Nanobody substitutions against a DUF5678 domain-containing protein

The target is a DUF5678 domain-containing protein, possibly a single domain of it, with this sequence: MEKIKMPKAFWEDMKWGEEHYSELVKKYRDQWVAIVNKKVVAAGKSLRNTEIEAERKTNKNKELIPVIFVEGAPSILRC

The starting binder is a nanobody, numbered sequentially along its chain: DVQLQASGGGSVQAGGSLRLSCVASQNISSMRLMGWYRQVPGSQRERVALIGKRLIGYAGSVEGRFTISRDNAKNSIYLQMNNLKPEDSAVYYCRADLDRTYWGQGTQVTVSS

Predicted starting complex, target first:
Amino acid sequence: MEKIKMPKAFWEDMKWGEEHYSELVKKYRDQWVAIVNKKVVAAGKSLRNTEIEAERKTNKNKELIPVIFVEGAPSILRC
Amino acid sequence: DVQLQASGGGSVQAGGSLRLSCVASQNISSMRLMGWYRQVPGSQRERVALIGKRLIGYAGSVEGRFTISRDNAKNSIYLQMNNLKPEDSAVYYCRADLDRTYWGQGTQVTVSS
């Protein structure tokens, strides 16, 4: 199966999310956020549902929309 | 809960090659996005290469020199690093997205002039 080159927009929106991570944590703690044109267009606890919502709101193919996980709470140690 | 083990770092002369490996403790075929990041002390972690189910992308500074690949049978991703430059020196971390984002511990790459 042939891979598709990531669009420049995908790469730039990922970068935006990483650069604004601390702000995203305040609003989207422990959720997936989908980012299009440097804006959060969908968020939720399910990756699949977040992708679907982002596709519906933007009319972009969900495979081409970056979705990042925003981890807000420290992991609990499990010993 | 996913553990990622990165390996393959080392010291090489400029122009040399290295191949990094990252082995996941779970099946990677279900992971939406995996990749390699790198970090120099005092700087933010920088994206190097990303690979999804159908997508592949590189930072401009490494495009043409680095190749990311995925082997679902071995639960691994790789980074083939050719024509290495001193500015490629960093700790390289692998990343995987499943129910959340997971990070490996990193492997040091040092490129001397």

All structures and binding outcomes here come from computer prediction, and none is measured.

Problem. Binder Arg54, in CDR2, forms a backbone hydrogen bond with target Ile4 and a salt bridge with target Glu63. Binder Arg100, in CDR3, packs against target Phe69 and pairs with the charge of Glu71. Suppose Arg54Lys and Arg100Lys are introduced together. What happens to binding?

Solution. It is predicted to improve, and this mutant becomes the template, the design on which further substitutions are made. Lys54 keeps the backbone bond and rests against target Glu63, while Lys100 stays on Phe69. Both salt bridges disappear, so the contacts do not explain the gain, and neither substitution can be credited alone.

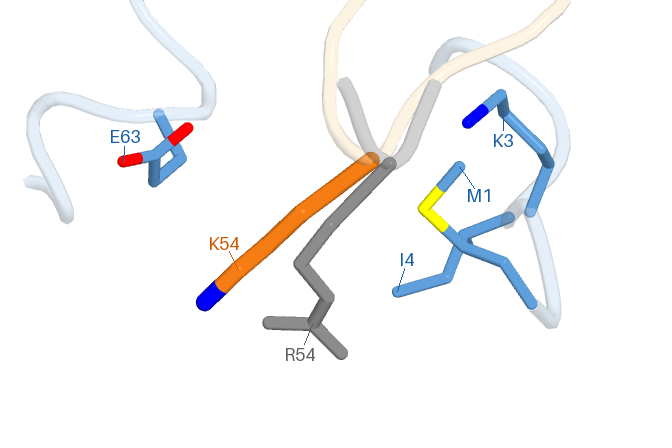
Arg54Lys with target Met1, Lys3, Ile4 and Glu63; in the close-ups the old side chain is gray, the new one orange and the target's residues blue. The close-ups each come from a single predicted structure, whose polar contacts are dashed; some don't hold up in repeat predictions, and the text doesn't count them.

Problem. Binder Asp99, in CDR3, only grazes Trp32 and Phe69 on the target's strands. Would Asp99Gly make the binder better?

Solution. Probably not; it is predicted to be worse, and the template keeps Asp99. The backbone of Gly99 hydrogen-bonds to target Trp32, but this added bond brings no overall benefit. The contacts leave the decline unexplained.

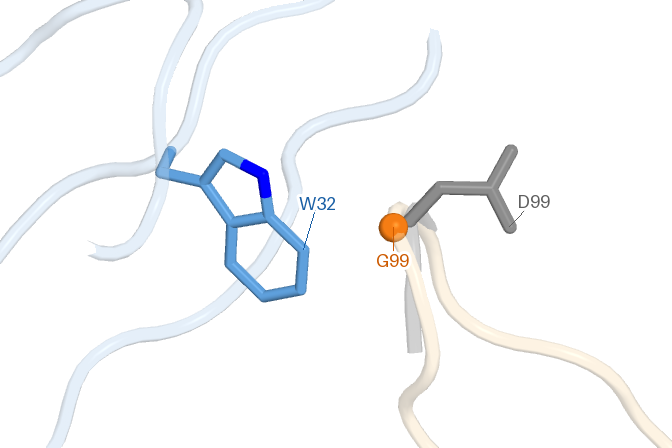
Asp99Gly with target Trp32.

Problem. Binder Lys54 bonds to the backbone of target Ile4 and packs against target Glu63, while binder Asp99 brushes Trp32 and Phe69. Could Lys54Arg together with Asp99Gly boost affinity?

Solution. No, the pair is predicted to reduce it, and the template stands. Arg54 makes the same contacts as the lysine, without recovering its salt bridge, and Gly99 just skims target Phe69. Asp99Gly alone also fares worse on this template, so the arginine need not be responsible.

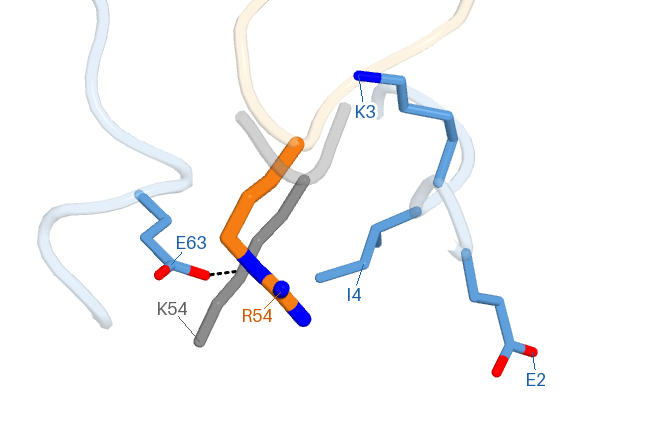
Lys54Arg with target Glu2, Lys3, Ile4 and Glu63.

Problem. Binder Gly52, in CDR2, hydrogen-bonds through its backbone to Lys3 in the loop near the target's N terminus. Suppose Gly52Thr is introduced. How does binding respond?

Solution. It is expected to improve, and Thr52 joins Lys54 and Lys100 in the template. The bond to target Lys3 survives, and binder Leu55 now also packs against target Pro7. Threonine allows the backbone much less freedom than glycine, so it may steady CDR2 in a shape that fits the target's loop.

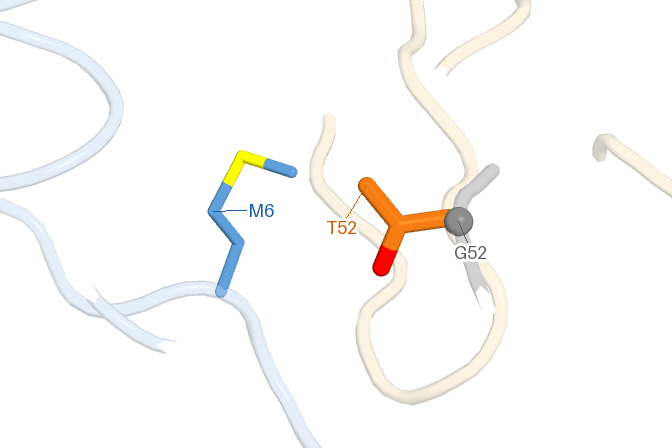
Gly52Thr with target Met6.

Problem. Binder Lys53, also in CDR2, makes a hydrogen bond from its backbone to target Lys3. Would Lys53Ile give a better binder?

Solution. Probably not; predicted binding looks unchanged, and Lys53 stays. Ile53 makes the same bond. Since a charged side chain and a hydrophobic one perform alike, this position seems to contribute mainly through its backbone.

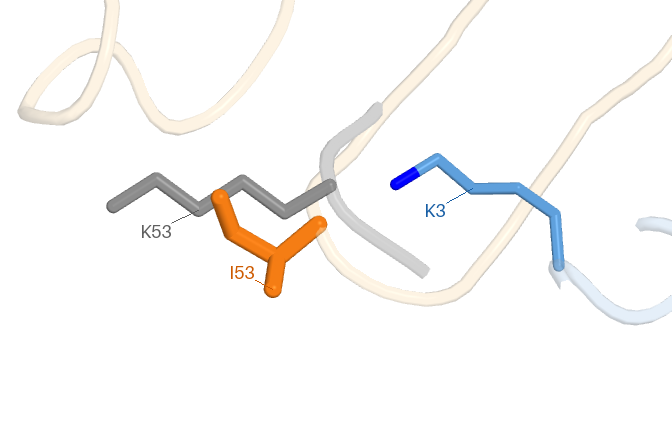
Lys53Ile with target Lys3.

Problem. Binder Ile56, in CDR2, packs against target Lys3 and forms backbone-to-backbone hydrogen bonds with Ile4 and Met6. Could Ile56Leu raise affinity?

Solution. No, computed binding stays level, so the template retains Ile56. Leucine preserves both the packing and the hydrogen bonds. The two residues are equal in size and similarly hydrophobic, and the position of the branch appears to matter little here.

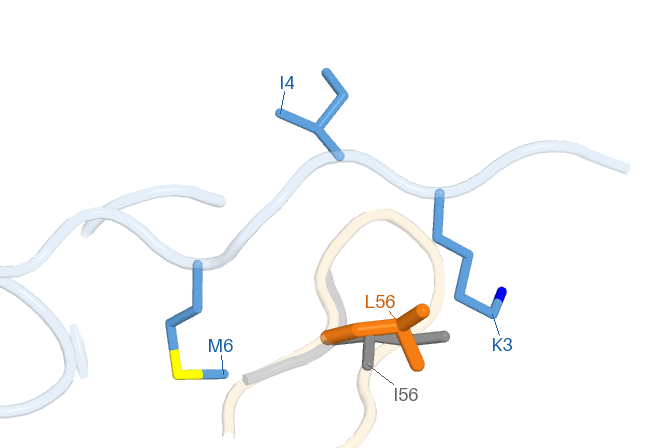
Ile56Leu with target Lys3, Ile4 and Met6.

Problem. Binder Gly57, in CDR2, lies in faint contact with target Met6 and the helical Trp11. Suppose Gly57Ala is introduced. What happens to binding?

Solution. It is predicted to weaken sharply, and Gly57 stays. Ala57 packs against Met6 and Trp11, but binder Leu50 loses its contact with target Met14. Even a methyl group may be enough to wedge the surfaces apart, or the binder may need a backbone shape that glycine adopts most easily.

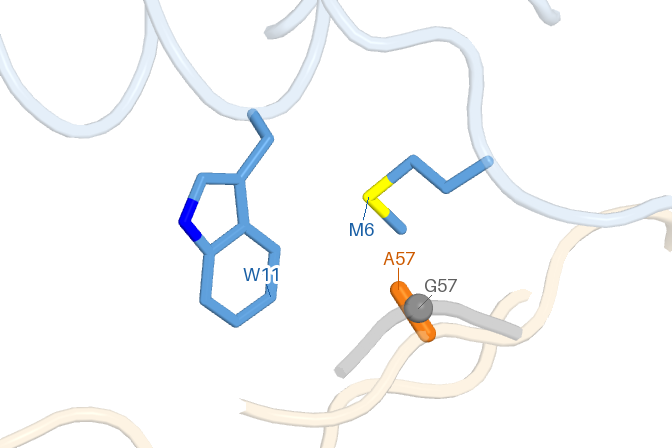
Gly57Ala with target Met6 and Trp11.

Problem. Binder Leu50, in CDR2, sits on a hydrophobic patch formed by target Met6, Trp11 and Met14, and the backbone of binder Thr52 bonds to target Lys3. Would Leu50Tyr with Thr52Asp improve the binder?

Solution. Probably not; the prediction is far worse, and neither substitution is kept. Tyr50 stays on the patch and adds a hydrogen bond to target Glu18, but Asp52 loses the Lys3 bond and only grazes Met6 and Phe10. Binder Arg32 also loses its bond to the backbone of target Ile65 and its packing on Val67, and binder Arg47 leaves Met14. The larger ring could shift the binder, or the new charge could be ill suited to its hydrophobic neighbors; this mutant cannot separate the two.

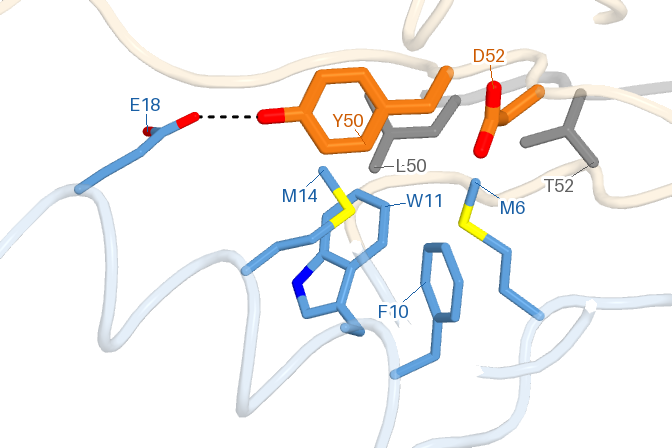
Leu50Tyr and Thr52Asp with target Met6, Phe10, Trp11, Met14 and Glu18.

Problem. Binder Leu55, in CDR2, nestles among target Ile4, Met6, Pro7, Phe10 and Leu64. Could Leu55Arg strengthen binding?

Solution. No, it is predicted to reduce binding greatly, and the template keeps Leu55. Arg55 retains most of these neighbors and hydrogen-bonds to the backbone of target Lys5, but it loses Phe10. Placing a charge among nonpolar side chains probably costs much more than the new bond returns.

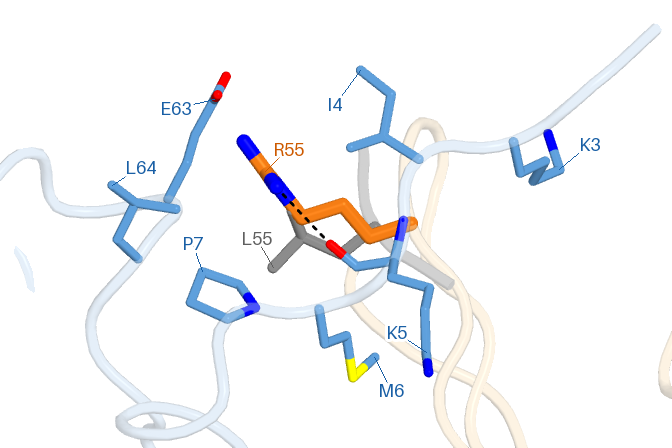
Leu55Arg with target Lys3, Ile4, Lys5, Met6, Pro7, Glu63 and Leu64.

Problem. Suppose binder Gly57, which lightly touches target Met6 and Trp11, undergoes the substitution Gly57Tyr. What becomes of binding?

Solution. It is expected to weaken drastically, and the template is unchanged. The mutant yields no reliable bound structure, so its contacts cannot be described. A site that does poorly with alanine plausibly has no room for an aromatic ring.

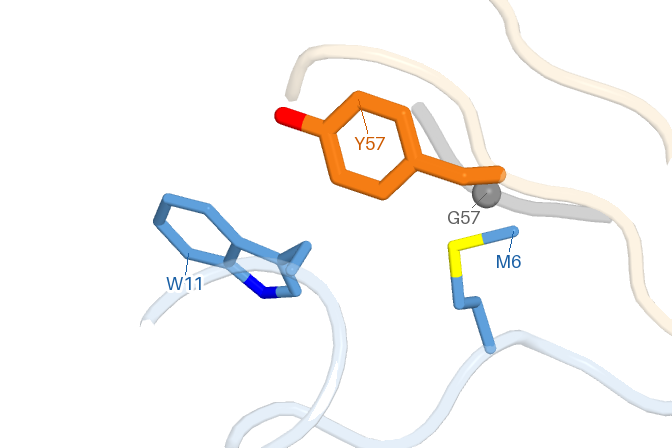
Gly57Tyr with target Met6 and Trp11.

Problem. Binder Gly57 skims target Met6 and Trp11, with the positively charged target Lys5 nearby. Would Gly57Asp make the binder better?

Solution. Probably not; it looks far worse in the prediction and is set aside. Asp57 forms a salt bridge with Lys5 and packs against Lys5, Met6 and Trp11. Yet binder Leu50 loses target Met14, just as it does with Ala57. This suggests that a side chain here disturbs the neighboring fit, even when it finds a partner of opposite charge.

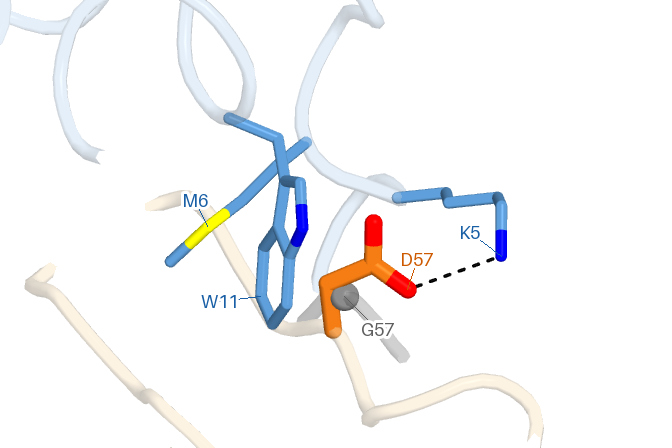
Gly57Asp with target Lys5, Met6 and Trp11.

Problem. Binder Ile56 rests on target Lys3 and bonds to the backbone of Ile4 and Met6, while binder Gly57 brushes Met6 and Trp11. Could Ile56Gln combined with Gly57Tyr boost affinity?

Solution. No, predicted binding falls steeply, and both substitutions are dropped. The mutant cannot be placed on the target with any confidence. Gly57Tyr does this by itself, so the result says little about glutamine at position 56, except that it offers no rescue.

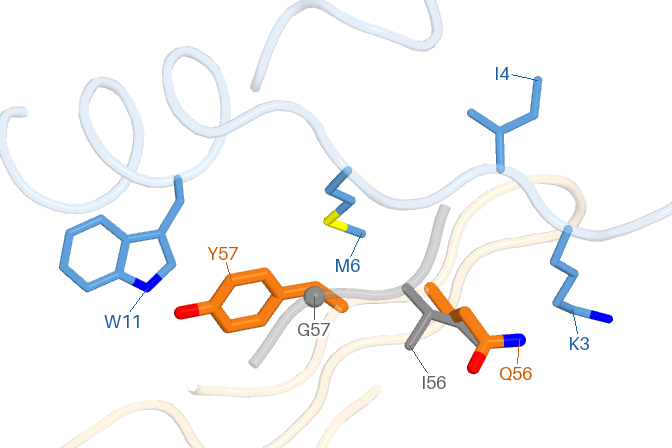
Ile56Gln and Gly57Tyr with target Lys3, Ile4, Met6 and Trp11.

Problem. Binder Tyr58 and Ala59, in CDR2, each make only glancing contact with target Trp11. Suppose Tyr58Phe and Ala59Gly are introduced together. What happens to binding?

Solution. Little change is predicted, and the template keeps Tyr58 and Ala59. The new residues touch Trp11 just as lightly. The lost hydroxyl and methyl groups seem to do little for modelled binding on this template, although opposing effects could cancel.

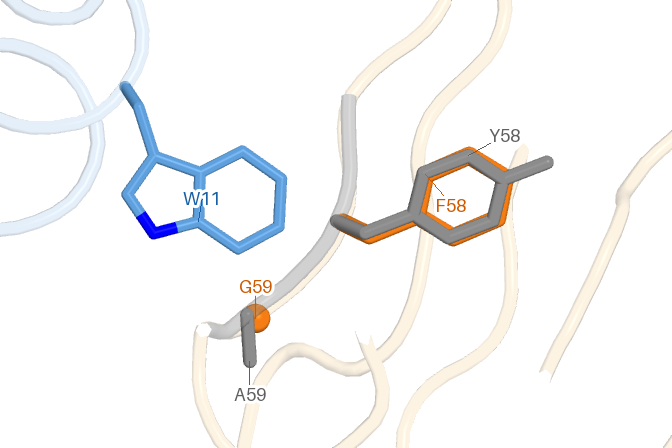
Tyr58Phe and Ala59Gly with target Trp11.

Problem. Binder Gly57 sits at the edge of contact with target Met6 and Trp11, both largely nonpolar. Would Gly57Phe yield a better binder?

Solution. Probably not; it is predicted to be much worse, and glycine remains. No trustworthy complex emerges. Phenylalanine lacks tyrosine's hydroxyl and fares similarly, which points to bulk or backbone shape as the difficulty, more than polarity.

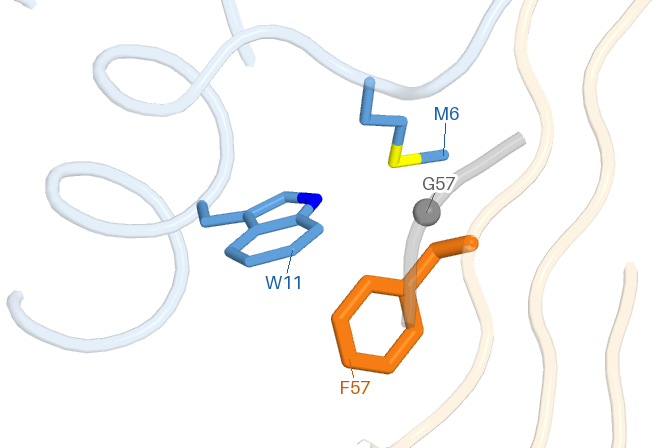
Gly57Phe with target Met6 and Trp11.

Problem. Binder Asp99 carries a negative charge and is in slight contact with the aromatic target residues Trp32 and Phe69. Could Asp99Ile increase affinity?

Solution. No, binding is expected to stay level, and Asp99 is retained. Ile99 only grazes the same rings. A hydrophobic side chain presumably gains little unless it lies close enough to pack, and the aspartate's charge appears dispensable.

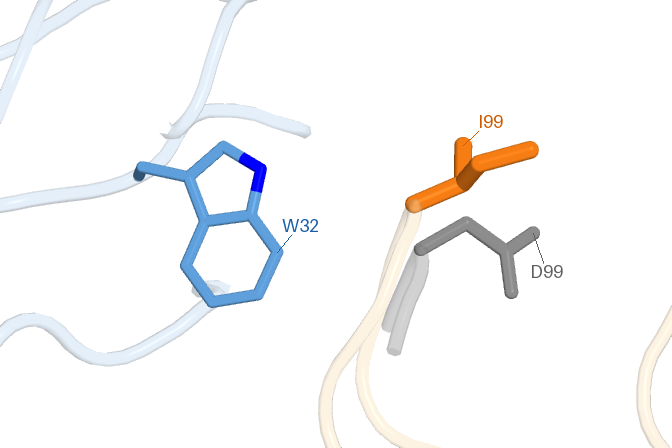
Asp99Ile with target Trp32.

Problem. Binder Ile51, in CDR2, packs against target Lys3. Suppose Ile51Val is introduced. How does binding change?

Solution. Very little, by prediction, so Ile51 stays in the template. Val51 still packs against Lys3, which suggests that the shorter branched side chain is enough. Elsewhere, binder Arg32 gains a hydrogen bond to the backbone of target Val67, with no evident benefit.

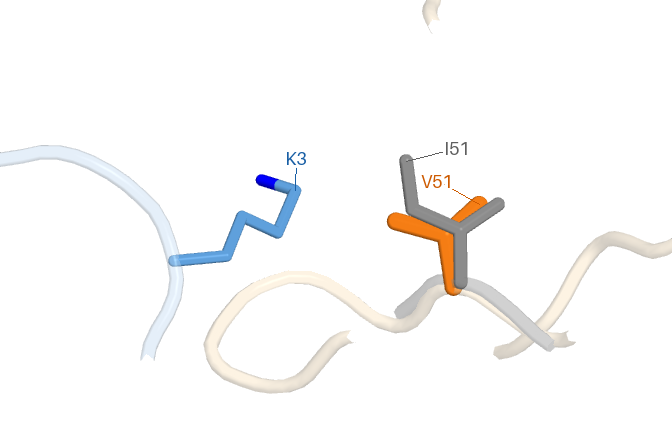
Ile51Val with target Lys3.

Problem. Binder Leu50 packs against target Met6, Trp11 and Met14, and binder Asp99 brushes target Trp32 and Phe69. Would Leu50Met with Asp99Val make the binder better?

Solution. Probably not; the pair is predicted to be worse and is not carried forward. Met50 keeps Met6 and Trp11 but loses Met14, while the backbone of Val99 hydrogen-bonds to target Trp32. Binder Arg32 no longer packs against target Val67. Flexible methionine may fill the patch less well than leucine, but neither substitution is tested alone.

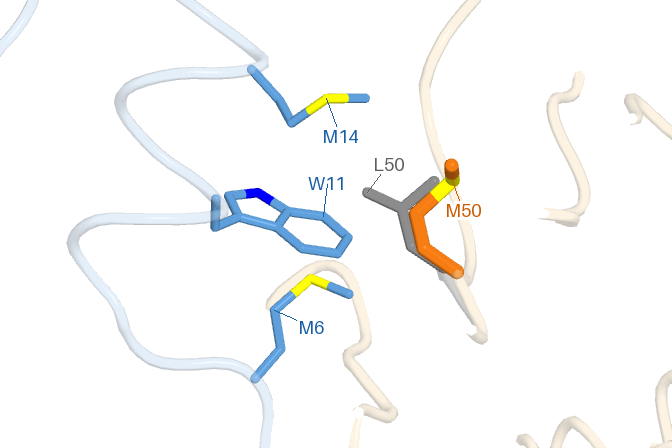
Leu50Met with target Met6, Trp11 and Met14.

Problem. In the template, which now carries Thr52, binder Asp99 still only grazes target Trp32 and Phe69. Could Asp99Gly boost affinity in this setting?

Solution. Yes, it is predicted to boost binding, and Gly99 enters the template. The glycine itself hardly touches either ring, and the contacts change elsewhere. Binder Arg32 now packs against target Trp32, and binder Ala59 against Trp11. Meanwhile Arg32 gives up its bond to the backbone of target Ile65 and its packing on Val67, and binder Arg47 leaves Met14.

The binder may be settling into a slightly different position. The same substitution is unfavorable when position 52 is glycine, so its effect seems to depend on the rest of the binder, though the contacts do not show why.

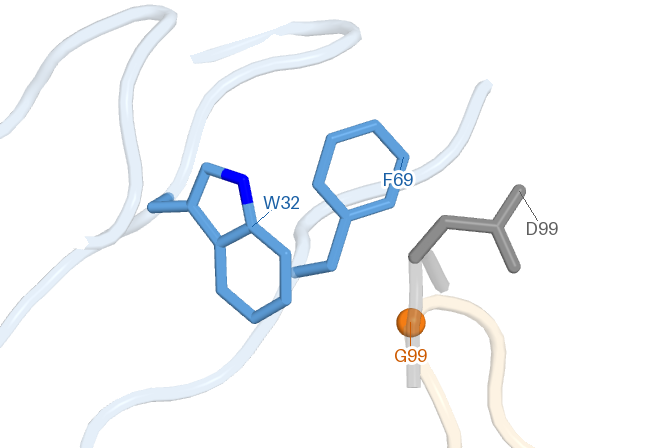
Asp99Gly with target Trp32 and Phe69.

Problem. Binder Gly57 remains in marginal contact with target Met6 and Trp11. Suppose Gly57Trp is introduced. What happens to binding?

Solution. It is predicted to weaken severely, and the template keeps Gly57. No bound arrangement can be assigned with confidence. The large indole ring probably cannot fit, in keeping with the poor results for alanine, aspartate, tyrosine and phenylalanine.

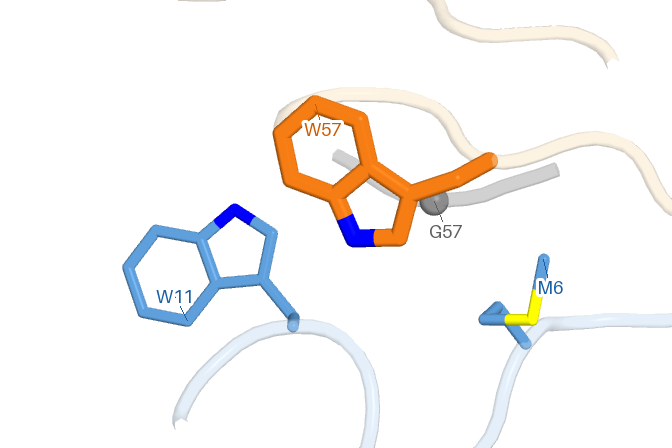
Gly57Trp with target Met6 and Trp11.

The best design overall carries Gly52Thr, Arg54Lys, Asp99Gly and Arg100Lys. It is predicted to bind far better than the starting nanobody, and its interface is modelled with confidence. Its sequence is: DVQLQASGGGSVQAGGSLRLSCVASQNISSMRLMGWYRQVPGSQRERVALITKKLIGYAGSVEGRFTISRDNAKNSIYLQMNNLKPEDSAVYYCRADLGKTYWGQGTQVTVSS

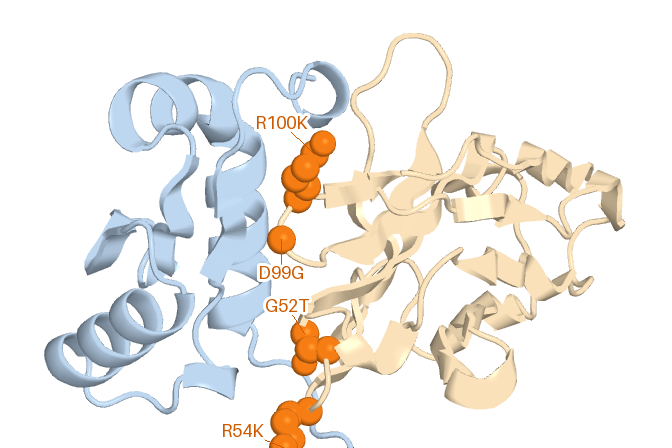
The whole final complex, with the target in pale blue, the binder in pale orange and the side chains that differ from the start as orange spheres.

Against this target, the predictions favor a CDR2 that lies along the loop from Lys3 to Pro7, held by backbone hydrogen bonds from binder positions 52, 53, 54 and 56. Threonine is preferred to glycine at 52, and in the final design it also packs against target Phe10. Leucine suits position 55, among target Ile4, Met6, Pro7, Phe10 and Leu64. Leucine is also the best-supported choice at 50, against target Met6 and Trp11, although its replacements are tested only in pairs. Position 57 calls for glycine. There is more latitude at 51 (isoleucine or valine), 53 (lysine or isoleucine) and 56 (isoleucine or leucine).

Charged and polar contacts surround this core in the final model. Binder Arg47 and Arg95 form salt bridges with target Glu18, which also hydrogen-bonds to binder Tyr37. Binder Arg32 pairs with target Glu51, and binder Glu63 with target Lys5. None of these positions is varied, so their importance is inferred from the structure alone. The predictions favor lysines at binder positions 54 and 100 as a pair, resting against target Glu63 and Glu71, and glycine at 99 in the design that carries Thr52.

The predictions argue against adding a side chain at 57, placing arginine in the hydrophobic site at 55, or combining tyrosine at 50 with aspartate at 52. They also give little reason to pursue an extra hydrogen bond or salt bridge at the expense of the close fit around target Met6, Phe10 and Trp11.